# Reading a minibinder's interface with a lipocalin

The starting design is an 88-residue helical minibinder against a lipocalin family protein from Phocaeicola coprocola.

Target: MLKIKKNTLARLTLFMLMLCMTFTITSCSEDEEANVQVSKEMLIGQWILVKDVVTVNGESETDEYPVEAREEVLTFNSDGTYSDQWPSDNEIDYGTWQMAADDKIMLTMDGESIVLTLRELTSSKLVLYYEGVFEDLGETIYYQTEMVYVK

Starting design: MIEFKFVRFNFRILYRAYIFKVKLLIRKSPDDEISEKLRRELYPLMKEYQPLFSEARAKGKSGDDFEDLFEEFEEEAQEIIEEILEEN

A model of the two together, with the target as the first chain:
């Protein structure tokens, strides 16, 4: 903004209303902000877990859940809150969410955060992805997890 | 109530990965006798801890409590694996 204001003053533009905030939005970052906003709007709503896949050292295990079982219900709200519900446990977790990138969301609960990759996002399907590492018996174990939700 | 991200979302991810790693170790053992010993010792351990994790979750236990419970489980599993593999 300061750099843009300095250049604008050098050009001596007489139209002073709405000069700084709206014009800075039209830069290259505007396309990324628009993509983030579209992803954010598509996320809003209730998502039911139907499959997850865990991979360890290239081998995978898949668990599938009938949608009517409502194994987990993950809800994103437009006010930046989320809830995560497991009806069989009669428990609901509450926290906040925000976009961290076009394809990443951050969930925060009790001051702790996790960043998840949006591998797929449509109006009816959400695939969350996470990968990590842990040490076990002197060996580094690489793992990946996909969680598949539907609306 | 204090809800811990590690207890709910992050713990599920890590716990599922660790359990699968243990199952792979059992299945990929080079000897049927070793695989059977691992299964006989590790499956009861997993069954013992499953309700402990569920109870801690239902009572809203802290993330530190879940980490401690997971570390106990992990340490016991590692001791069993080392003992059985070192005998062979």
């Amino acid at each position: 903004m300061l750099k843009i204001k300095k250049n604008t003053l050098a050009r001596l533009t007489l139209f002073m209303l709405m000069l700084c905030m709206t014009f800075t939005i039209t830069s290259c970052s505007e396309d990324e902000e628009a993509n983030v906003q579209v992803s954010k709007e598509m996320l809003i709503g209730q998502w039911i877990l139907v499959k997850d896949v865990v991979t360890v050292n290239g081998e995978s295990e898949t668990d599938e859940y009938p949608v009517e079982a409502r194994e987990e219900v993950l809800t994103f709200n437009s006010d930046g809150t989320y809830s995560d519900q497991w009806p069989s446990d009669n428990e609901i977790d509450y926290g906040t969410w925000q976009m961290a990138a076009d394809d990443k969301i951050m969930l925060t609960m009790d001051g702790e955060s996790i960043v998840l990759t949006l591998r797929e996002l449509t109006s009816s399907k959400l695939v969350l992805y996470y990968e990590g590492v842990f040490e076990d018996l002197g060996e580094t174990i690489y793992y990946q997890t996909e969680m598949v939700y539907v609306k | 109530m204090i809800e811990f991200k590690f207890v709910r979302f992050n713990f599920r991810i890590l716990y599922r990965a660790y359990i699968f790693k243990v199952k792979l170790l059992i299945r990929k053992s080079p000897d049927d006798e070793i695989s059977e010993k691992l299964r006989r010792e590790l499956y009861p351990l997993m069954k013992e801890y499953q309700p402990l994790f569920s109870e801690a979750r239902a009572k809203g236990k802290s993330g530190d409590d879940f980490e401690d419970l997971f570390e106990e489980f992990e340490e016991e599993a590692q001791e069993i694996i080392e003992e059985i593999l070192e005998e062979n």

The binder lays helix 1 across the target's strands, meeting both hydrophobic and acidic side chains. Helix 2 reaches target W86 and D89, while helix 3 sits beside target D136 and L137.

All structures and binding outcomes here are computed, not measured. Each variant is compared with the baseline, the best design so far, and mutations always refer to the binder.

## 1. F4→L, F9→H, L24→F

Problem: True or false: these mutations change predicted binding very little.

Solution: False; predicted binding deteriorates sharply, and no reliable pose emerges. In the baseline, F9 rests on target L107, L116 and M147, a greasy patch that may suit polar histidine poorly. L24 touches target V56 and E59, while F4 has no consistent partner. The cause is not isolated.

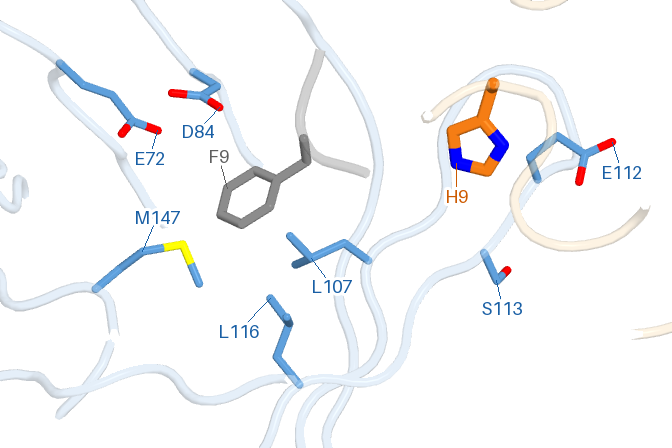
F9→H is overlaid on the baseline pose near target L107, L116 and M147, with the old side chain gray, the new orange and target residues blue. In every panel, a dashed line is a polar contact in that particular model; the discussion ignores those that don't recur across predictions.

## 2. F20→D, K23→A, E82→L

Problem: Is this variant predicted to weaken or strengthen the association?

Solution: It weakens it greatly, leaving the modelled placement uncertain. F20 covers target V54, V56 and E59 through E61, so aspartate would put negative charge beside acids. Alanine also cannot keep K23's salt bridge to target E61. Either could hurt, as could the change beside target L137 at position 82.

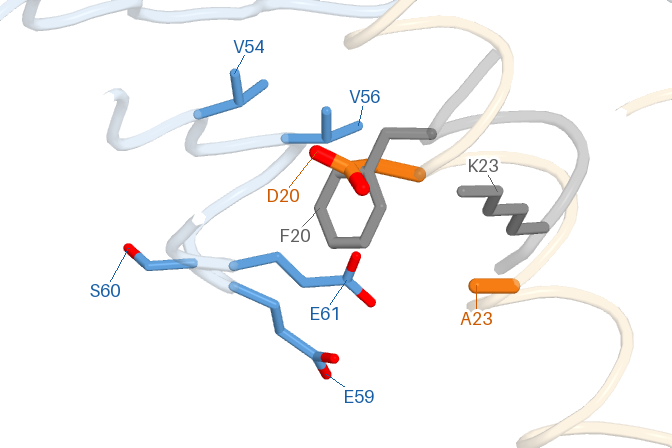
F20→D and K23→A are shown with target V54, V56, E59 and E61.

## 3. I13→K, K21→Y

Problem: With these mutations, would you expect a stronger or weaker binder?

Solution: Weaker, by prediction. K13 retains target T145 and M147 but loses Y130 and Y143. Y21 gains target F134, yet trades a salt bridge to D136 for a hydrogen bond. The pose shifts, and binder R12 switches from target E72 to D89. Neither mutation can be blamed alone.

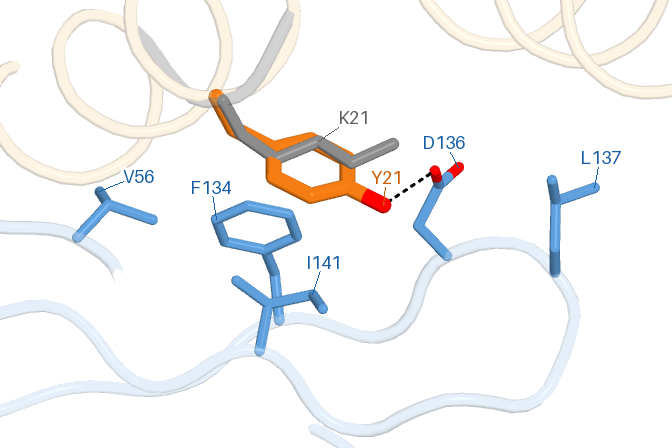
K21→Y is shown with target V56, F134, D136 and I141.

## 4. I13→Y, R16→E, I81→F

Problem: Is this variant predicted to bind worse than the baseline?

Solution: Yes, far worse, with no dependable pose. R16 pairs with target D52 and D63, which would probably repel glutamate. The bulkier rings might also crowd target Y130 and Y143 at position 13, or target L137 at position 81.

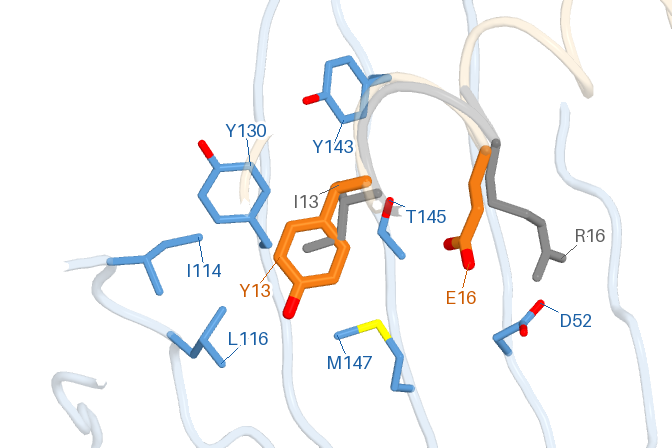
I13→Y and R16→E are shown with target D52, Y130, Y143 and M147.

## 5. R8→Y, F20→W, R57→L

Problem: Weaker or stronger in the model: the binder with these mutations?

Solution: Neither; the baseline stays. Y8 gives up salt bridges to target E91 and D93 and touches M109. L57 loses target W86 and D89, only grazing E91. W20 keeps phenylalanine's partners and adds a hydrogen bond to the target's E59 backbone, possibly offsetting those losses.

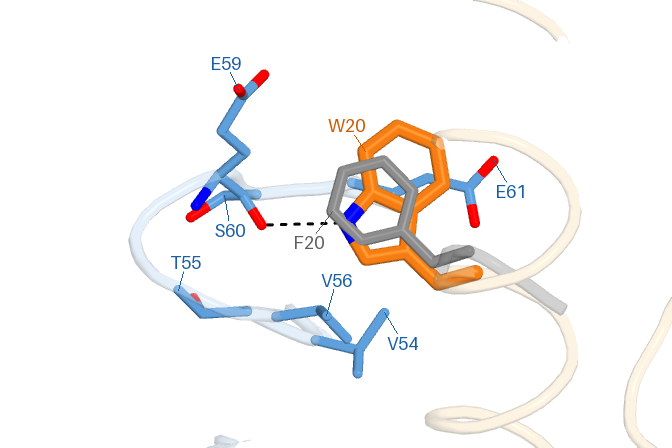
F20→W is shown with target V54, V56, E59 and E61.

## 6. F4→H, K21→R, Q78→K

Problem: True or false: this variant's predicted binding differs little from the baseline's.

Solution: True, so it is not kept. R21 swaps target V56 for F134 and bridges both D136 and E139. K78 stays on target L137 but loses glutamine's hydrogen bond to D136, so gain and loss may cancel. Position 4 still lacks a lasting contact.

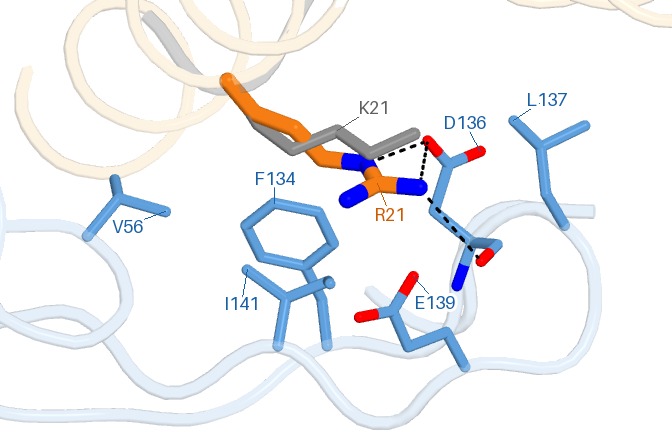
K21→R is shown with target F134, D136, E139 and I141.

## 7. L14→F, L24→W, K28→R

Problem: Do these mutations weaken or strengthen the modelled association?

Solution: They weaken it severely, and no trustworthy pose remains. L14 lies against target F134 and Y143, and L24 against target V56 and E59; larger rings may not fit there. Arginine preserves the charge K28 offers target E59, making it a less obvious suspect.

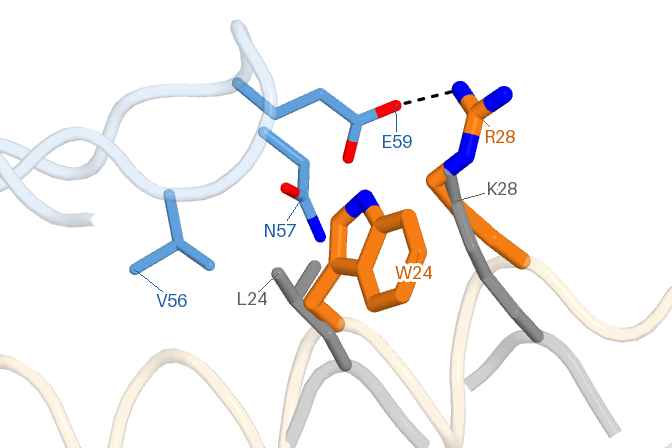
L24→W and K28→R are shown with target V56, N57 and E59.

## 8. R8→K, F9→G, K21→Y

Problem: Would you expect these mutations to give a stronger or weaker binder?

Solution: The prediction is weaker. Glycine abandons F9's hydrophobic patch and may loosen helix 1. K8 bridges target D93 but no longer E91, and Y21 again forfeits the salt bridge to target D136. As the pose shifts, binder R12 and R57 lose salt bridges too.

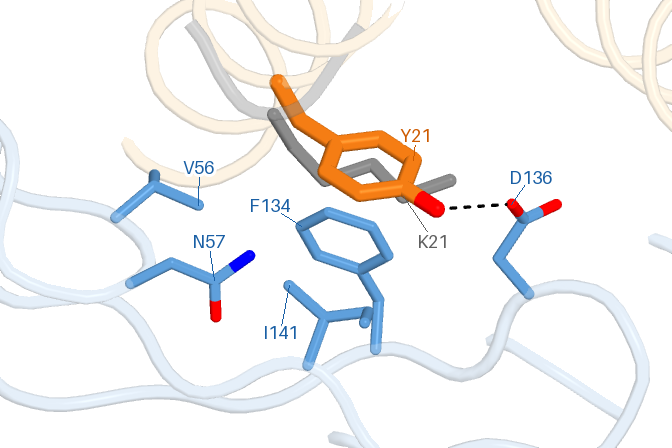
K21→Y is shown in the new pose with target V56, F134 and D136.

## 9. F4→K, K21→M, A58→H

Problem: Is this a worse binder than the baseline, as modelled?

Solution: Yes, it is predicted to bind worse. M21 touches target V56, F134 and D136 but cannot form a salt bridge. In the shifted pose, H58 on helix 2 reaches target W86 and binder Y18 hydrogen-bonds to target D136, while K4 stays unengaged. Losing the charge at 21 is a plausible cause.

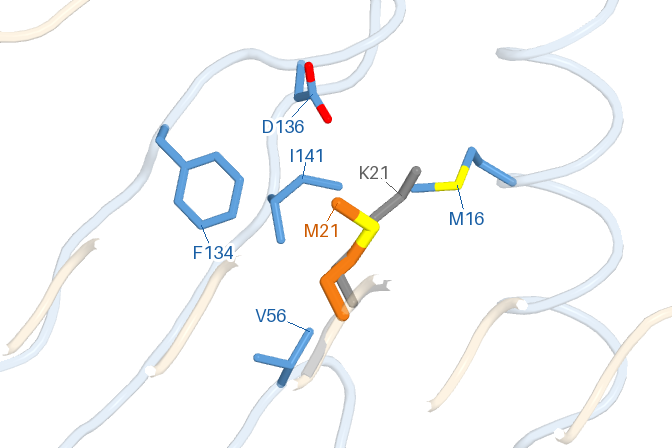
K21→M is shown in the new pose with target V56, F134 and D136.

## 10. R16→V, K23→H

Problem: Weaker or stronger, by prediction: the binder with this pair?

Solution: Much weaker, with no credible placement. Valine cannot pair with target D52 and D63, and mostly neutral histidine is a poor substitute for lysine opposite target E61. Helix 1 probably needs at least one of these charges.

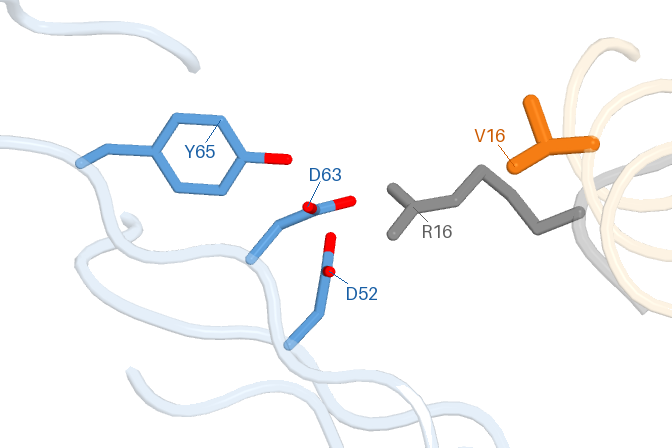
R16→V is overlaid on the baseline pose near target D52, D63 and Y65.

## 11. I2→H, R8→V, A17→Y

Problem: True or false: these mutations leave predicted binding nearly unchanged.

Solution: False; predicted binding deteriorates. A17 touches only target Y143, whereas Y17 also reaches V56, F134, D136 and I141. However, the binder adopts a different pose, perhaps to make room for the ring. V8 exchanges its salt bridges for contact with target M109, and H2 finds no stable partner.

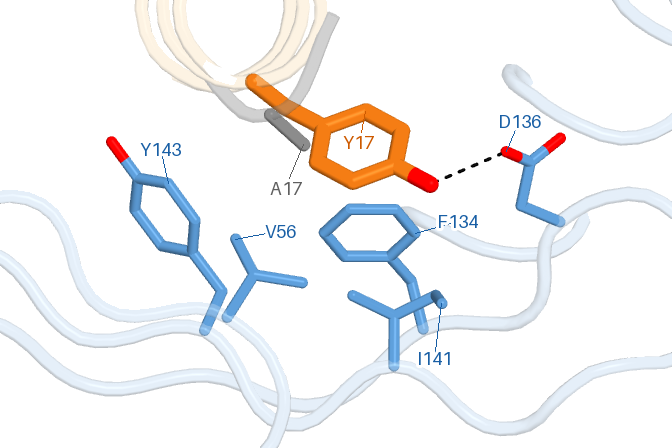
A17→Y is shown in the new pose with target F134, D136 and Y143.

## 12. L24→F, K28→Q, Q78→R

Problem: Is the association expected to weaken or strengthen with this variant?

Solution: It weakens drastically in the model, which settles on no convincing pose. Q28 cannot form a salt bridge with target E59, and R78 replaces a hydrogen-bond partner of target D136. An aromatic at 24 again accompanies a large loss, suggesting crowding, though other mutations are always present.

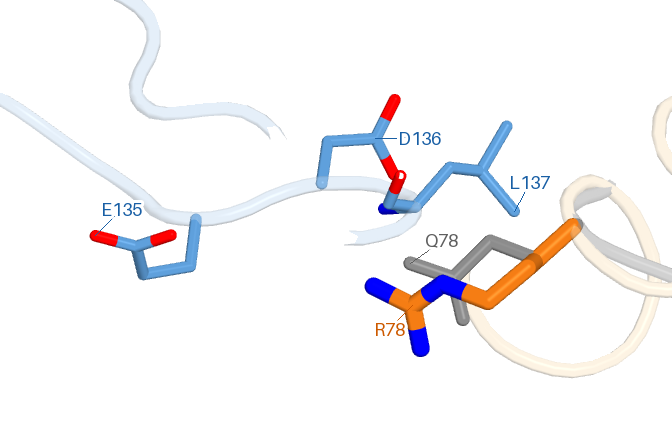
Q78→R is overlaid on the baseline pose near target E135, D136 and L137.

## 13. N10→E, R16→K, K21→R

Problem: With these mutations, would you call the modelled binder stronger or weaker?

Solution: Stronger, and all three carry forward. K16 keeps the salt bridges to target D52 and D63 and adds a hydrogen bond to Y65. R21 bridges target D136 and E139 and bonds to the D136 backbone. E10 touches target I114, as asparagine did. R21 brought no net gain in variant 6, so the credit stays with the combination.

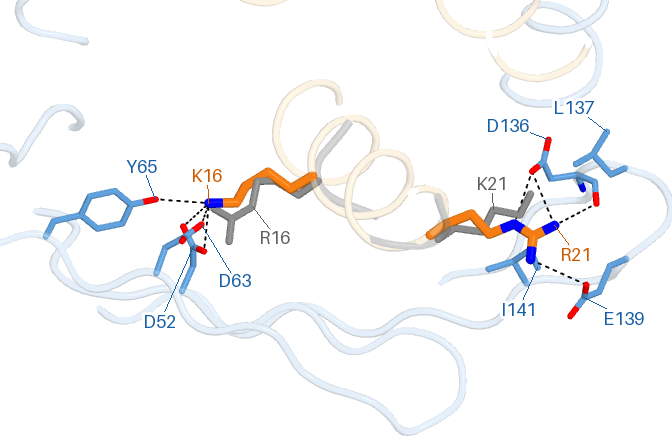
K21→R and R16→K are shown in the new pose with target D52, D63, Y65, D136 and E139.

## 14. L14→I, E74→R

Problem: Is this variant predicted to bind worse than the new baseline?

Solution: No, it is predicted to bind better, and both mutations are kept. On helix 3, E74 sits near the like-charged target D136. R74 forms a salt bridge there and bonds to the target's E135 backbone, plausibly relieving repulsion. I14 settles on target Y143, whereas leucine only brushed target L12 and F134. The pose shifts, bringing binder F6 onto target Y82, T108 and E112.

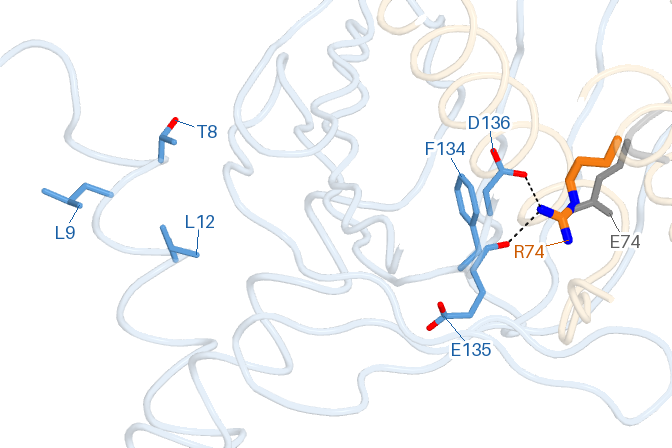
E74→R is shown with target F134, E135 and D136.

## 15. V22→I, R74→Q

Problem: Weaker or stronger in the prediction: the binder with these changes?

Solution: Neither, so V22 and R74 remain. Q74 hydrogen-bonds to target D136 and the E135 backbone, while position 22 stays out of steady contact. This suggests that a neutral hydrogen-bond donor serves about as well as a positive charge at 74.

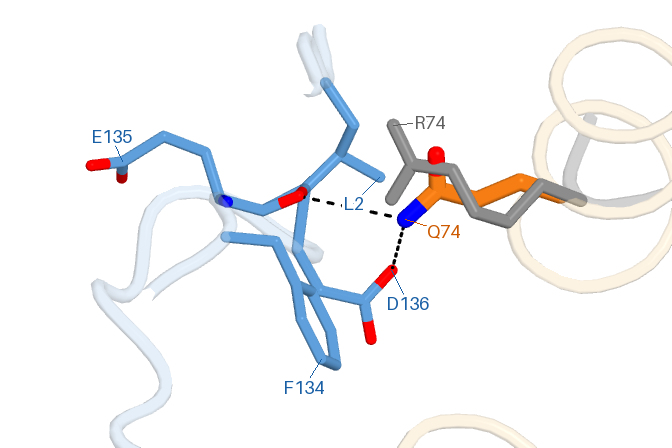
R74→Q is shown with target F134, E135 and D136.

## 16. I13→K, P51→A, E82→R

Problem: True or false: these mutations barely alter predicted binding.

Solution: False; predicted binding improves, and all three are kept. K13 loses target Y143 but, unlike in variant 3, retains Y130 alongside T145 and M147. Binder F9 gains target W86 and I114. R82 still touches target L137 and may better suit the acidic surroundings. A51 has no regular target contact, though replacing proline could steady helix 2. The contacts do not reveal which mutation matters most.

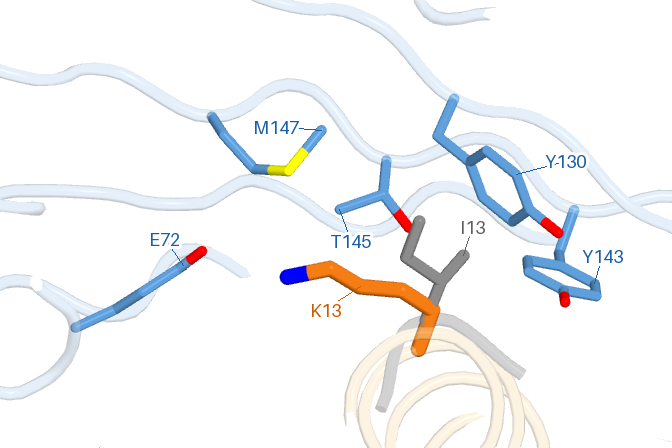
I13→K is shown with target Y130, Y143, T145 and M147.

## What this target wants

The best design carries N10→E, I13→K, L14→I, R16→K, K21→R, P51→A, E74→R and E82→R. It is predicted to bind far better than the start, with a confidently modelled interface.

Final design: MIEFKFVRFEFRKIYKAYIFRVKLLIRKSPDDEISEKLRRELYPLMKEYQALFSEARAKGKSGDDFEDLFEEFREEAQEIIREILEEN

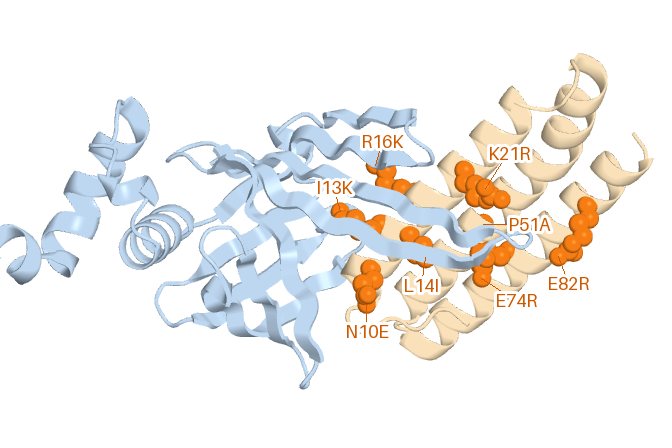
The final complex shows the target in pale blue and the binder in pale orange, with mutated side chains as orange spheres.

The predictions favor a helix 1 with hydrophobic anchors: phenylalanine at 9 near target L116 and M147, isoleucine at 14 against target F134 and Y143, and an aromatic at 20 over target V54 and V56. They also favor positive side chains facing the target's acids: 16 toward D52 and D63, 21 toward D136 and E139, 23 toward E61, and 28 toward E59. On helix 3, position 74 appears to want a hydrogen-bond donor near target D136. Lysine at 13 depends on its context, and the arginines at 8 and 57 seem more replaceable.

The predictions argue against acids at 16, 20 or 74, neutral residues at 16, 21 or 23, loss of the phenylalanine at 9, and bulky rings at 14, 17 or 24. Because every variant combines mutations, these preferences remain inferences.